# Reading a minibinder interface on a PPPDE domain protein

The target is a PPPDE domain-containing protein from the Dothideomycetidae fungi, and the sequence used may be a single domain of it. Its site is mostly loops, together with a few strand residues and a helical tyrosine.

Target sequence: MAHAPTMTTVHINIIVYKGSPLDYTQYRHTALWLRFADGSPSLLAHIIGPLGGFIFEWKQSSKPWETQRYAKTVDVGCLTVAATPTQTVQALQSTPIKNRDREFNCQTWVENALKRLKDAGFLSEEAYSKGVDGMVEAIAEAEAEDTEELE

Starting minibinder, 70 residues: SKEEAVKELMRLVFADEEVKKLIRYASHGSPEGEERVRILKALYKAARKLGVTGEEFLEIQDDVYEEVFQ

In silico complex, binder last:
């Protein structure tokens, strides 16, 4: 039992991080945070890297807010079906990474990942809309301020 | 121009293979991620001293990212 994967309720949040070196709306970083009702370790799934060189990354992350870059947690909701952590990550990883599209970034990846889950019936329209609207609101809170401190 | 000077500085910094690894692979919230942030902040500070605005800097950064990392 302890060694067999179990399907469980999966809750999705979006974690929003401040942009660096400047906290502009379009440069805020967004990631999917996955929590599992069975107590499996929470996971962070996102794309990382520079424009043109994005890659998918997932990792265990129990406290994604524990960084000075943390800005906000946005609620999305639960998947409509039970899934294992592996099934959930694999579904998210299937989301295309469009490195030849200059307008593509981590924010569009998150929206696309959630839309793909919704279109497949694994996320309700309400959860999708709440999550995307919350993400848009959270990134708009960026003040476009110079975060570099003078010495 | 000031914009071309900042762009050339970024090309020189990003030519370093260890810096490329940081930009490409550093995970958010890791020590490597913090080092990447420090490098980008240092570049921005230099750009400000040359009179480049934040918006200009970010556009230059994206141009160089696309050129270097595709």
């Amino acid at each position: 039992m302890a060694h067999a994967p179990t399907m469980t309720t999966v809750h999705i949040n979006i974690i929003v991080y401040k942009g660096s070196p400047l906290d502009y709306t379009q440069y805020r970083h967004t990631a999917l945070w996955l929590r599992f009702a069975d107590g499996s370790p929470s996971l962070l799934a996102h794309i990382i890297g520079p424009l043109g060189g994005f890659i998918f990354e997932w990792k265990q992350s129990s406290k994604p807010w524990e960084t000075q870059r943390y800005a906000k947690t946005v609620d999305v909701g639960c998947l409509t079906v039970a899934a294992t952590p592996t099934q959930t990550v694999q579904a998210l990883q299937s989301t295309p990474i469009k490195n030849r599209d200059r307008e593509f970034n981590c924010q569009t990846w998150v929206e696309n990942a959630l839309k793909r889950l919704k279109d497949a019936g694994f996320l309700s329209e309400e959860a999708y809309s709440k999550g995307v609207d919350g993400m848009v609101e959270a990134i708009a809170e960026a003040e476009a301020e110079d975060t570099e401190e003078l010495e | 121009s000031k914009e071309e000077a900042v762009k050339e500085l970024m090309r020189l910094v990003f030519a370093d293979e260890e810096v490329k690894k940081l930009i490409r692979y550093a995970s958010h919230g890791s020590p490597e991620g913090e080092e990447r942030v420090r490098i980008l902040k240092a570049l921005y500070k230099a750009a400000r001293k040359l009179g480049v605005t934040g918006e200009e800097f970010l556009e230059i950064q994206d141009d160089v990212y696309e050129e270097v990392f595709q």

All structures and binding outcomes here are computed by a model rather than measured.

At the start, binder helix 2 and the loop after it meet target Pro50, His29, Ile55, Glu57 and Lys59. Helix 3 lies against target Pro21 and Leu22, while helix 4 runs past target Tyr24, Tyr27, Leu51 and Arg102. Each design makes one substitution in the running best, which begins as this starting binder.

## Glu66Phe

Problem: What is the predicted net effect of Glu66Phe on binding?

Solution: A net gain. In helix 4, binder Glu66 forms a salt bridge with target Arg102. Phenylalanine gives that up and instead packs against target Leu51, Gly52, Arg100, Asp101 and Arg102. Arginine side chains offer flat and aliphatic surfaces as well as charge, so covering this patch with a ring plausibly outweighs the ion pair. This design becomes the running best.

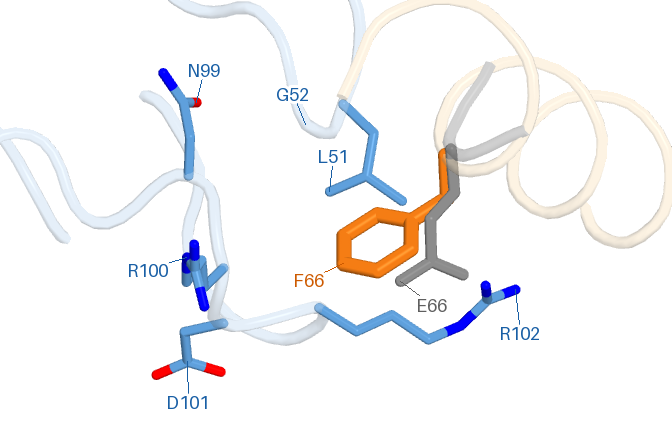
Glu66Phe near target Leu51, Gly52 and Arg102, with the old side chain gray, the new one orange and target residues blue. Only one of the repeated predictions is pictured each time, with dashes for its possible hydrogen bonds; the discussion ignores those that don't recur across predictions.

## Phe66Arg

Problem: Which direction does predicted binding move with Phe66Arg?

Solution: Sharply downward. Arginine still touches target Leu51 and Arg102, but loses the ring's other contacts and brings positive charge close to Arg102. Binder Gln70 also loses its hydrogen bond to the backbone of target Asn99. Repulsion probably compounds the poorer packing, and Phe66 stays.

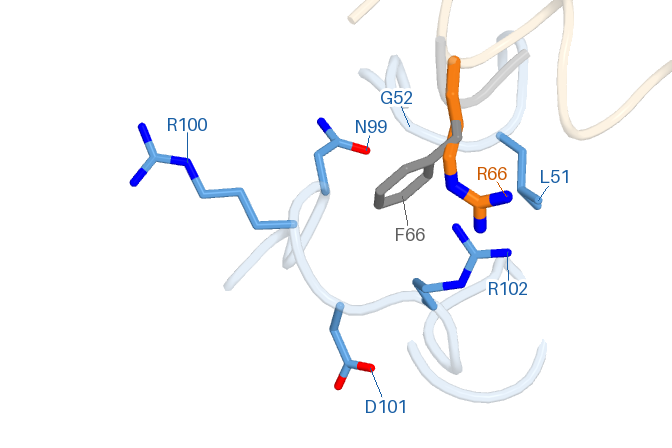
Phe66Arg beside target Leu51, Arg100 and Arg102.

## Lys45His

Problem: Relative to the running best, would Lys45His be expected to raise or lower binding?

Solution: Neither. Binder Lys45, in helix 3, pairs with target Glu151 in the starting model but only grazes Glu149 in the running best. Histidine likewise just brushes target Glu149 and Leu150, so little seems to be at stake. Lys45 is kept.

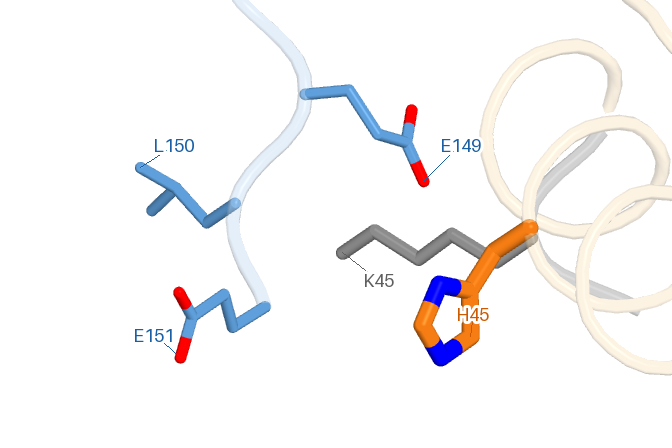
Lys45His near target Glu149, Leu150 and Glu151.

## Arg48Asn

Problem: Going by the prediction, is Arg48Asn something I'd regret ordering?

Solution: Not really; modelled binding is about the same. Binder Arg48, also in helix 3, has a salt bridge to target Asp146 at the start, but now only skims Leu150. The shorter asparagine makes no lasting contact, apparently giving up little. Arg48 remains.

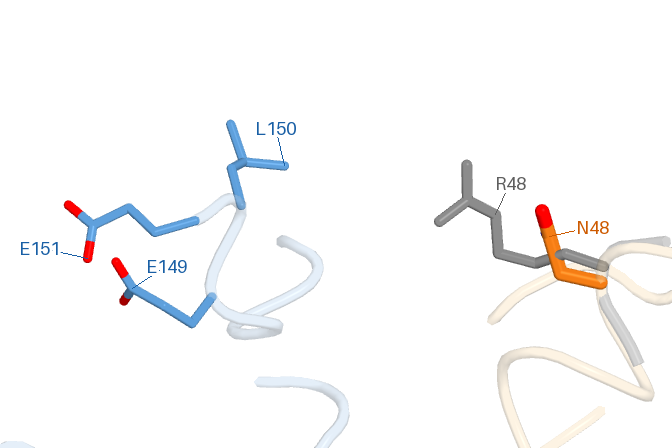
Arg48Asn near target Glu149, Leu150 and Glu151.

## His28Pro

Problem: What is the net effect on computed binding when the running best takes on His28Pro?

Solution: A net gain. In the loop after helix 2, binder His28 packs against target Tyr17 and His29, and its backbone hydrogen bonds to Lys59. Proline trades this arrangement for packing against target His29 and His46. Elsewhere, binder Leu40 regains contact with target Pro21, while binder Phe66 loses Asp101.

Proline's compact ring may fit the two histidines well, and its restricted backbone may steady the loop. The running best now carries both Phe66 and Pro28.

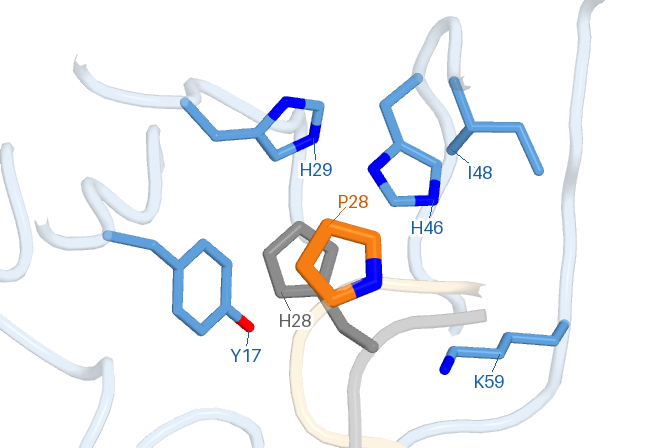
His28Pro among target Tyr17, His29, His46 and Lys59.

## Lys41Arg

Problem: Which way does modelled binding move with Lys41Arg?

Solution: Nowhere much; it stays about flat. Binder Lys41, in helix 3, packs on target Pro21 and sits near the like charge of Arg69. Arginine keeps both features, adding a hydrogen bond to the Pro21 backbone, packing on target Leu150 and a salt bridge to Glu145.

Binder Leu58 also gains target Pro21, but binder Tyr44 loses it and Val37 loses target Ser20. These changes may cancel out. Lys41 stays.

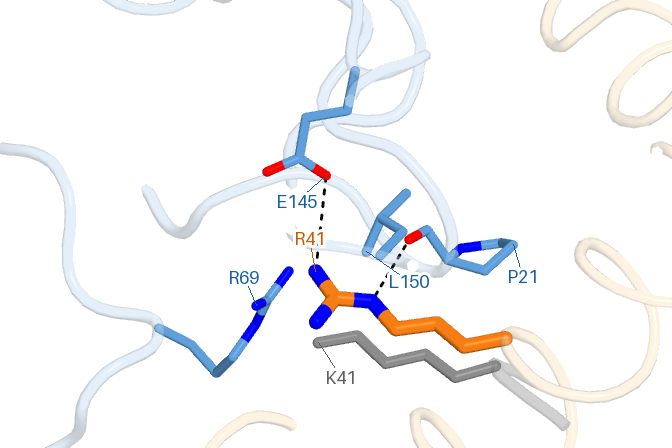
Lys41Arg with target Pro21, Arg69, Glu145 and Leu150.

## Arg24Tyr

Problem: Would Arg24Tyr be expected to raise or lower binding to the target?

Solution: Neither, most likely. Binder Arg24, in helix 2, lightly touches the target between Ile48 and Ile55. Tyrosine settles against target Pro50 and Gly53, and a few other contacts appear, though binder Phe57 leaves target Pro21. Aromatic rings often pack well on proline, but here that brings no clear benefit. Arg24 is retained.

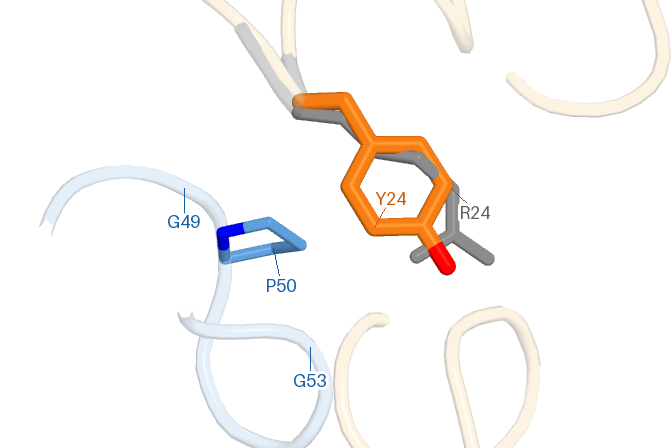
Arg24Tyr beside target Gly49, Pro50 and Gly53.

## Lys41Met

Problem: Would I regret ordering Lys41Met, judging by predicted binding?

Solution: Probably; it gets much worse. Methionine packs on target Leu22 in place of Pro21 and removes the positive charge near target Arg69. Relieving that repulsion might sound helpful, yet lysine and arginine both fare far better. They share a charge and a contact with Pro21, so either could matter, the charge perhaps because the target's acidic tail is nearby. Lys41 stays.

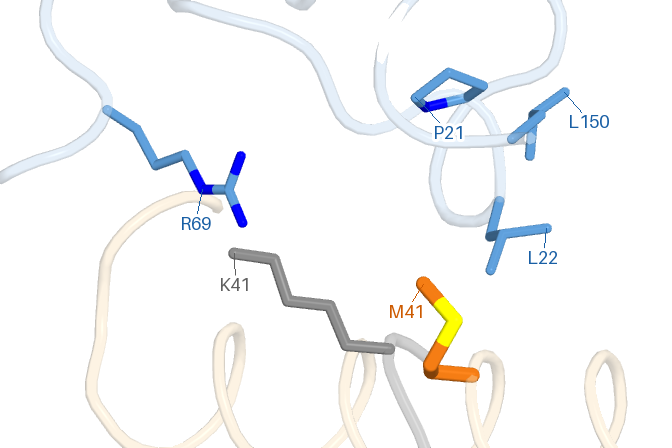
Lys41Met with target Pro21, Leu22, Arg69 and Leu150.

## Phe66Leu

Problem: What net effect on binding is predicted for Phe66Leu?

Solution: Essentially none. Leucine keeps target Leu51 and Arg102 but no longer reaches Gly52 or Arg100. Binder Val37 picks up target Arg69, and the backbone of binder Glu55 hydrogen bonds to target Tyr24. A sizeable hydrophobic side chain appears sufficient at position 66, even without an aromatic ring. Phe66 remains in the running best.

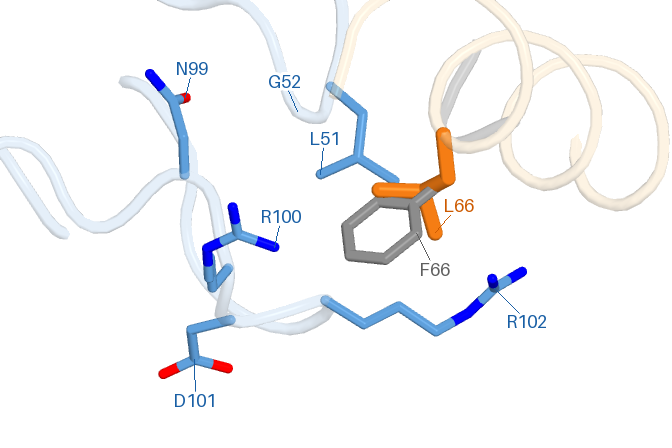
Phe66Leu near target Leu51, Gly52, Arg100 and Arg102.

## Phe66Arg with Pro28 present

Problem: Which direction does computed binding move with Phe66Arg, now that the binder has Pro28?

Solution: Steeply downward. Phenylalanine covers target Leu51, Gly52, Arg100 and Arg102, whereas the arginine design cannot be placed on the target reliably enough to read its contacts. The result is consistent with the charge repulsion inferred earlier. Phe66 is kept.

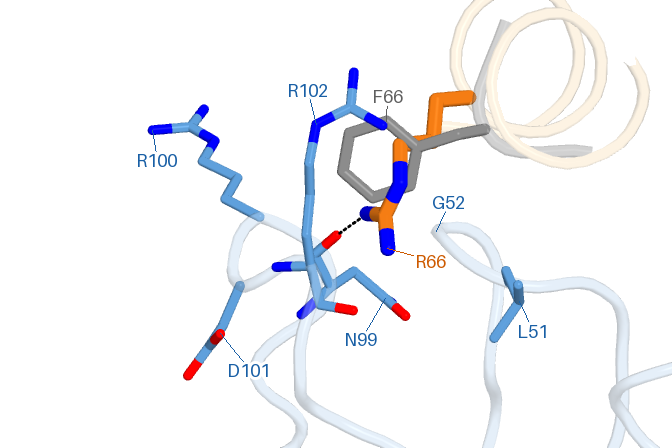
Phe66Arg with target Leu51, Arg100 and Arg102.

## Glu34Trp

Problem: Relative to the running best, should we expect Glu34Trp to raise or lower binding?

Solution: Neither. Binder Glu34, in helix 3, is now only at the fringe of target Thr67 and Arg69, its starting salt bridge gone. Tryptophan packs on target Glu151 in a shifted pose. Binder Pro28 swaps target His29 for Ile48 and a backbone hydrogen bond to Lys59, and binder Lys41 bonds to the backbone of target Glu148. Meanwhile, binder Val37 and Leu40 lose target Ser20 and Pro21. The exchange seems to be even, and Glu34 stays.

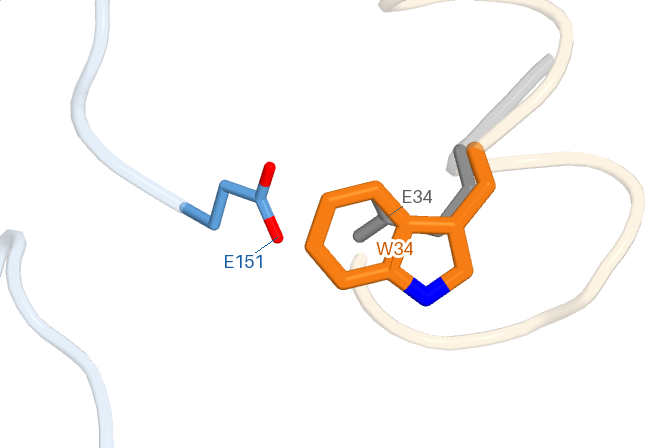
Glu34Trp near target Glu151, with the old binder laid onto the new pose.

## Ala26Gly

Problem: On the model's evidence, is Ala26Gly an order I'd regret?

Solution: Not really; predicted binding hardly changes. Binder Ala26, in the loop after helix 2, only brushes target Ile48. Glycine has no persistent contact, while binder Arg36 gains a hydrogen bond to the backbone of target Gly49. The methyl group appears dispensable, but Ala26 is kept.

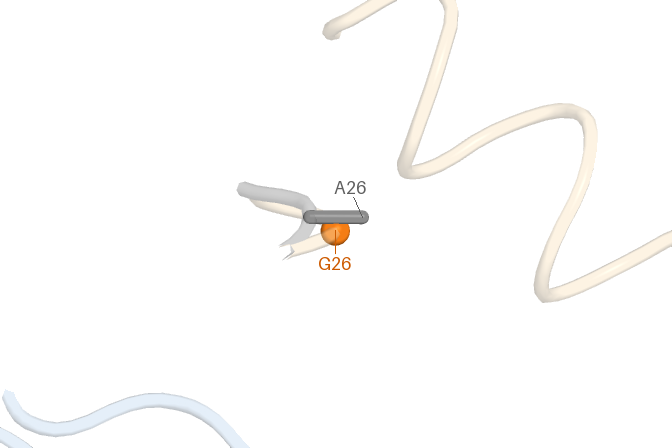
Ala26Gly, with no target residue close enough to be drawn.

## Phe66Asn

Problem: What is the net effect on modelled binding of switching to Phe66Asn?

Solution: A large net loss. Asparagine touches only target Arg102, abandoning Leu51, Gly52 and Arg100, and a new contact between binder Lys45 and target Leu150 does not compensate. Asparagine is uncharged, so repulsion is not the only way to lose here. Leucine is similar in size and holds up, which points to hydrophobic character as the useful property. Phe66 stays.

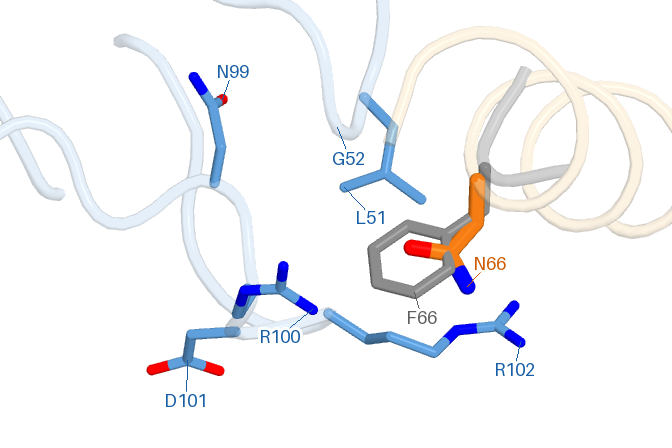
Phe66Asn near target Leu51, Gly52, Arg100 and Arg102.

## Ile23Val

Problem: Which direction does Ile23Val take predicted binding?

Solution: Nowhere; it stays about level. At binder position 23, in helix 2, both branched hydrophobic side chains pack against target Pro50. Isoleucine's extra carbon seems unnecessary for that contact. Ile23 remains.

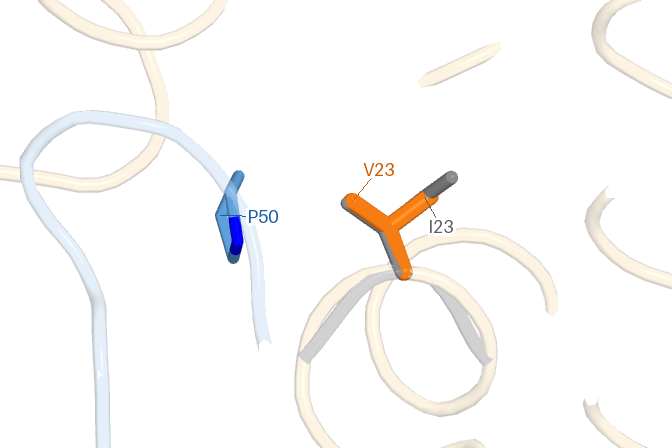
Ile23Val against target Pro50.

## Gln70Leu

Problem: Is Gln70Leu expected to raise or lower binding?

Solution: Neither, most likely. Gln70, the binder's last residue, hydrogen bonds to the backbone of target Asn99. Leucine cannot make that side-chain bond, but packs against target Gly52, Asn99 and Arg100. The two kinds of contact appear to be of similar value, and Gln70 is retained.

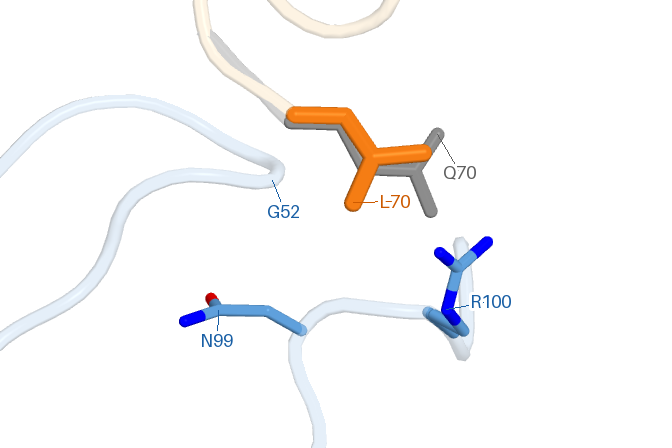
Gln70Leu beside target Gly52, Asn99 and Arg100.

## Gly29Thr

Problem: If the prediction holds, would I regret ordering Gly29Thr?

Solution: Not really; expected binding is about unchanged. In the loop, binder Gly29 scarcely reaches target Thr67. Threonine packs on target Tyr17 and hydrogen bonds to Lys59, while binder Val37 and Phe66 gain target Arg69 and Asp101, respectively. The contacts do not explain why these additions bring no gain. Gly29 stays.

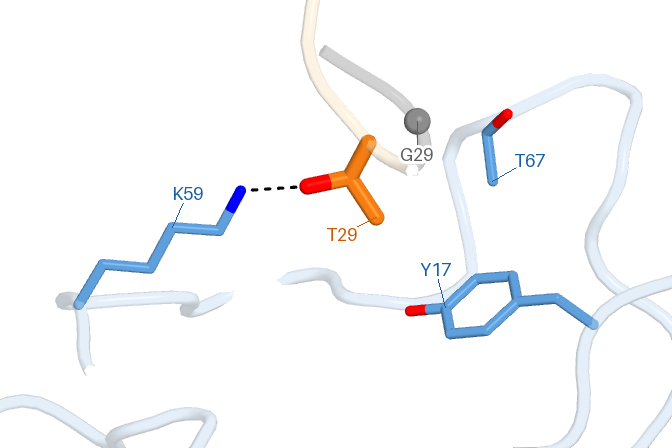
Gly29Thr near target Tyr17, Lys59 and Thr67.

## Tyr65Met

Problem: What net effect does Tyr65Met have on computed binding?

Solution: No appreciable effect. Binder Tyr65, in helix 4, packs on target Pro50 and Leu51. Methionine keeps only Pro50, and binder Arg36 gains a hydrogen bond to the backbone of target Gly49. A flexible hydrophobic side chain may be enough here, with neighboring Phe66 still covering Leu51. Tyr65 is kept.

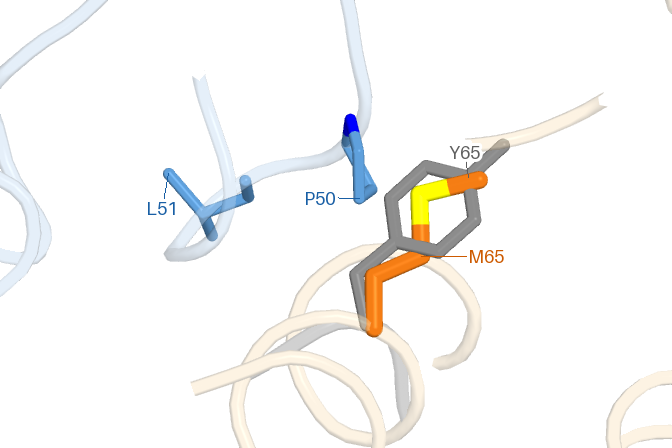
Tyr65Met beside target Pro50 and Leu51.

## Pro28Ala

Problem: Which way does predicted binding move with Pro28Ala?

Solution: Downward. Alanine makes a backbone hydrogen bond to target Lys59, as histidine does, but loses proline's packing on target His29 and His46. Binder Leu40 also leaves target Pro21, while binder Lys41 gains Glu148. Proline outdoes both alternatives, which suggests that its ring's fit or rigidity matters more than that hydrogen bond. Pro28 stays.

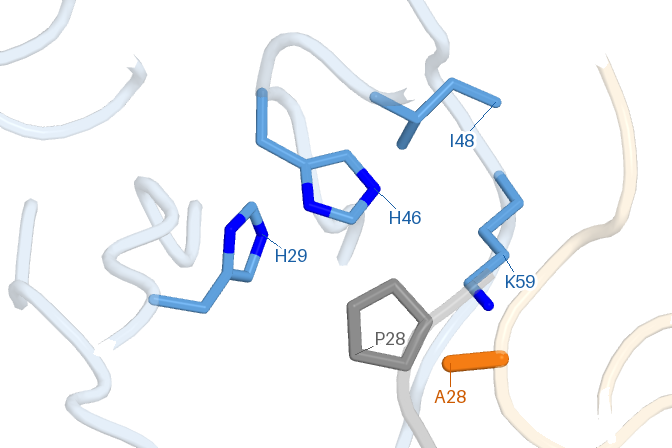
Pro28Ala among target His29, His46, Ile48 and Lys59.

## What this target wants from a binder

The best design overall is Glu66Phe/His28Pro. It is predicted to bind better than the start, and its interface is modelled with confidence.

Final sequence: SKEEAVKELMRLVFADEEVKKLIRYASPGSPEGEERVRILKALYKAARKLGVTGEEFLEIQDDVYFEVFQ

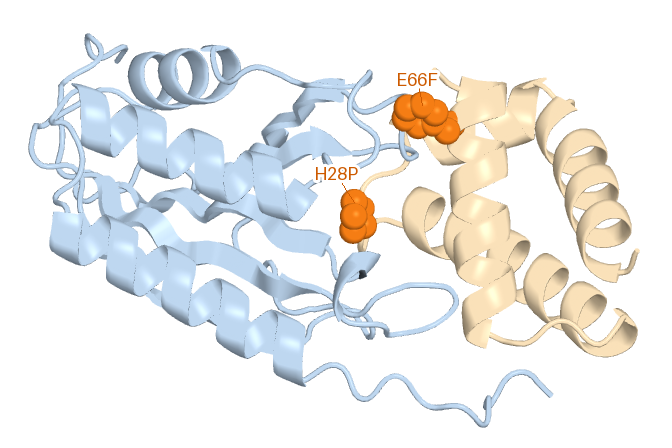
The whole final complex, with the target pale blue, the binder pale orange and the side chains that differ from the start shown as orange spheres.

The predictions favor a large hydrophobic side chain, phenylalanine or leucine, at binder position 66, against target Leu51 and Arg102. They favor proline at position 28, against target His29 and His46. At position 41 they favor lysine or arginine, a long, positively charged side chain that packs on target Pro21.

Around these positions, binder Ile23, Tyr65 and Phe69 cover target Pro50, with valine tolerated at 23 and methionine at 65. Binder Leu40, Tyr44, Phe57 and Leu58 pack on the target's Pro21 and Leu22 loop. Binder Ser27 hydrogen bonds to target Glu57 and Lys59, Asp62 bonds to target Tyr27, and Asp63 pairs with target Arg102. Apart from positions 23 and 65, these supporting residues are never substituted, so their importance is inferred from contacts alone.

The substitutions tried at binder positions 24, 26, 29, 34, 45, 48 and 70 leave predicted binding about level, even when they add contacts. The predictions argue most strongly against arginine or asparagine at 66 and methionine at 41, and also against giving up the proline at 28.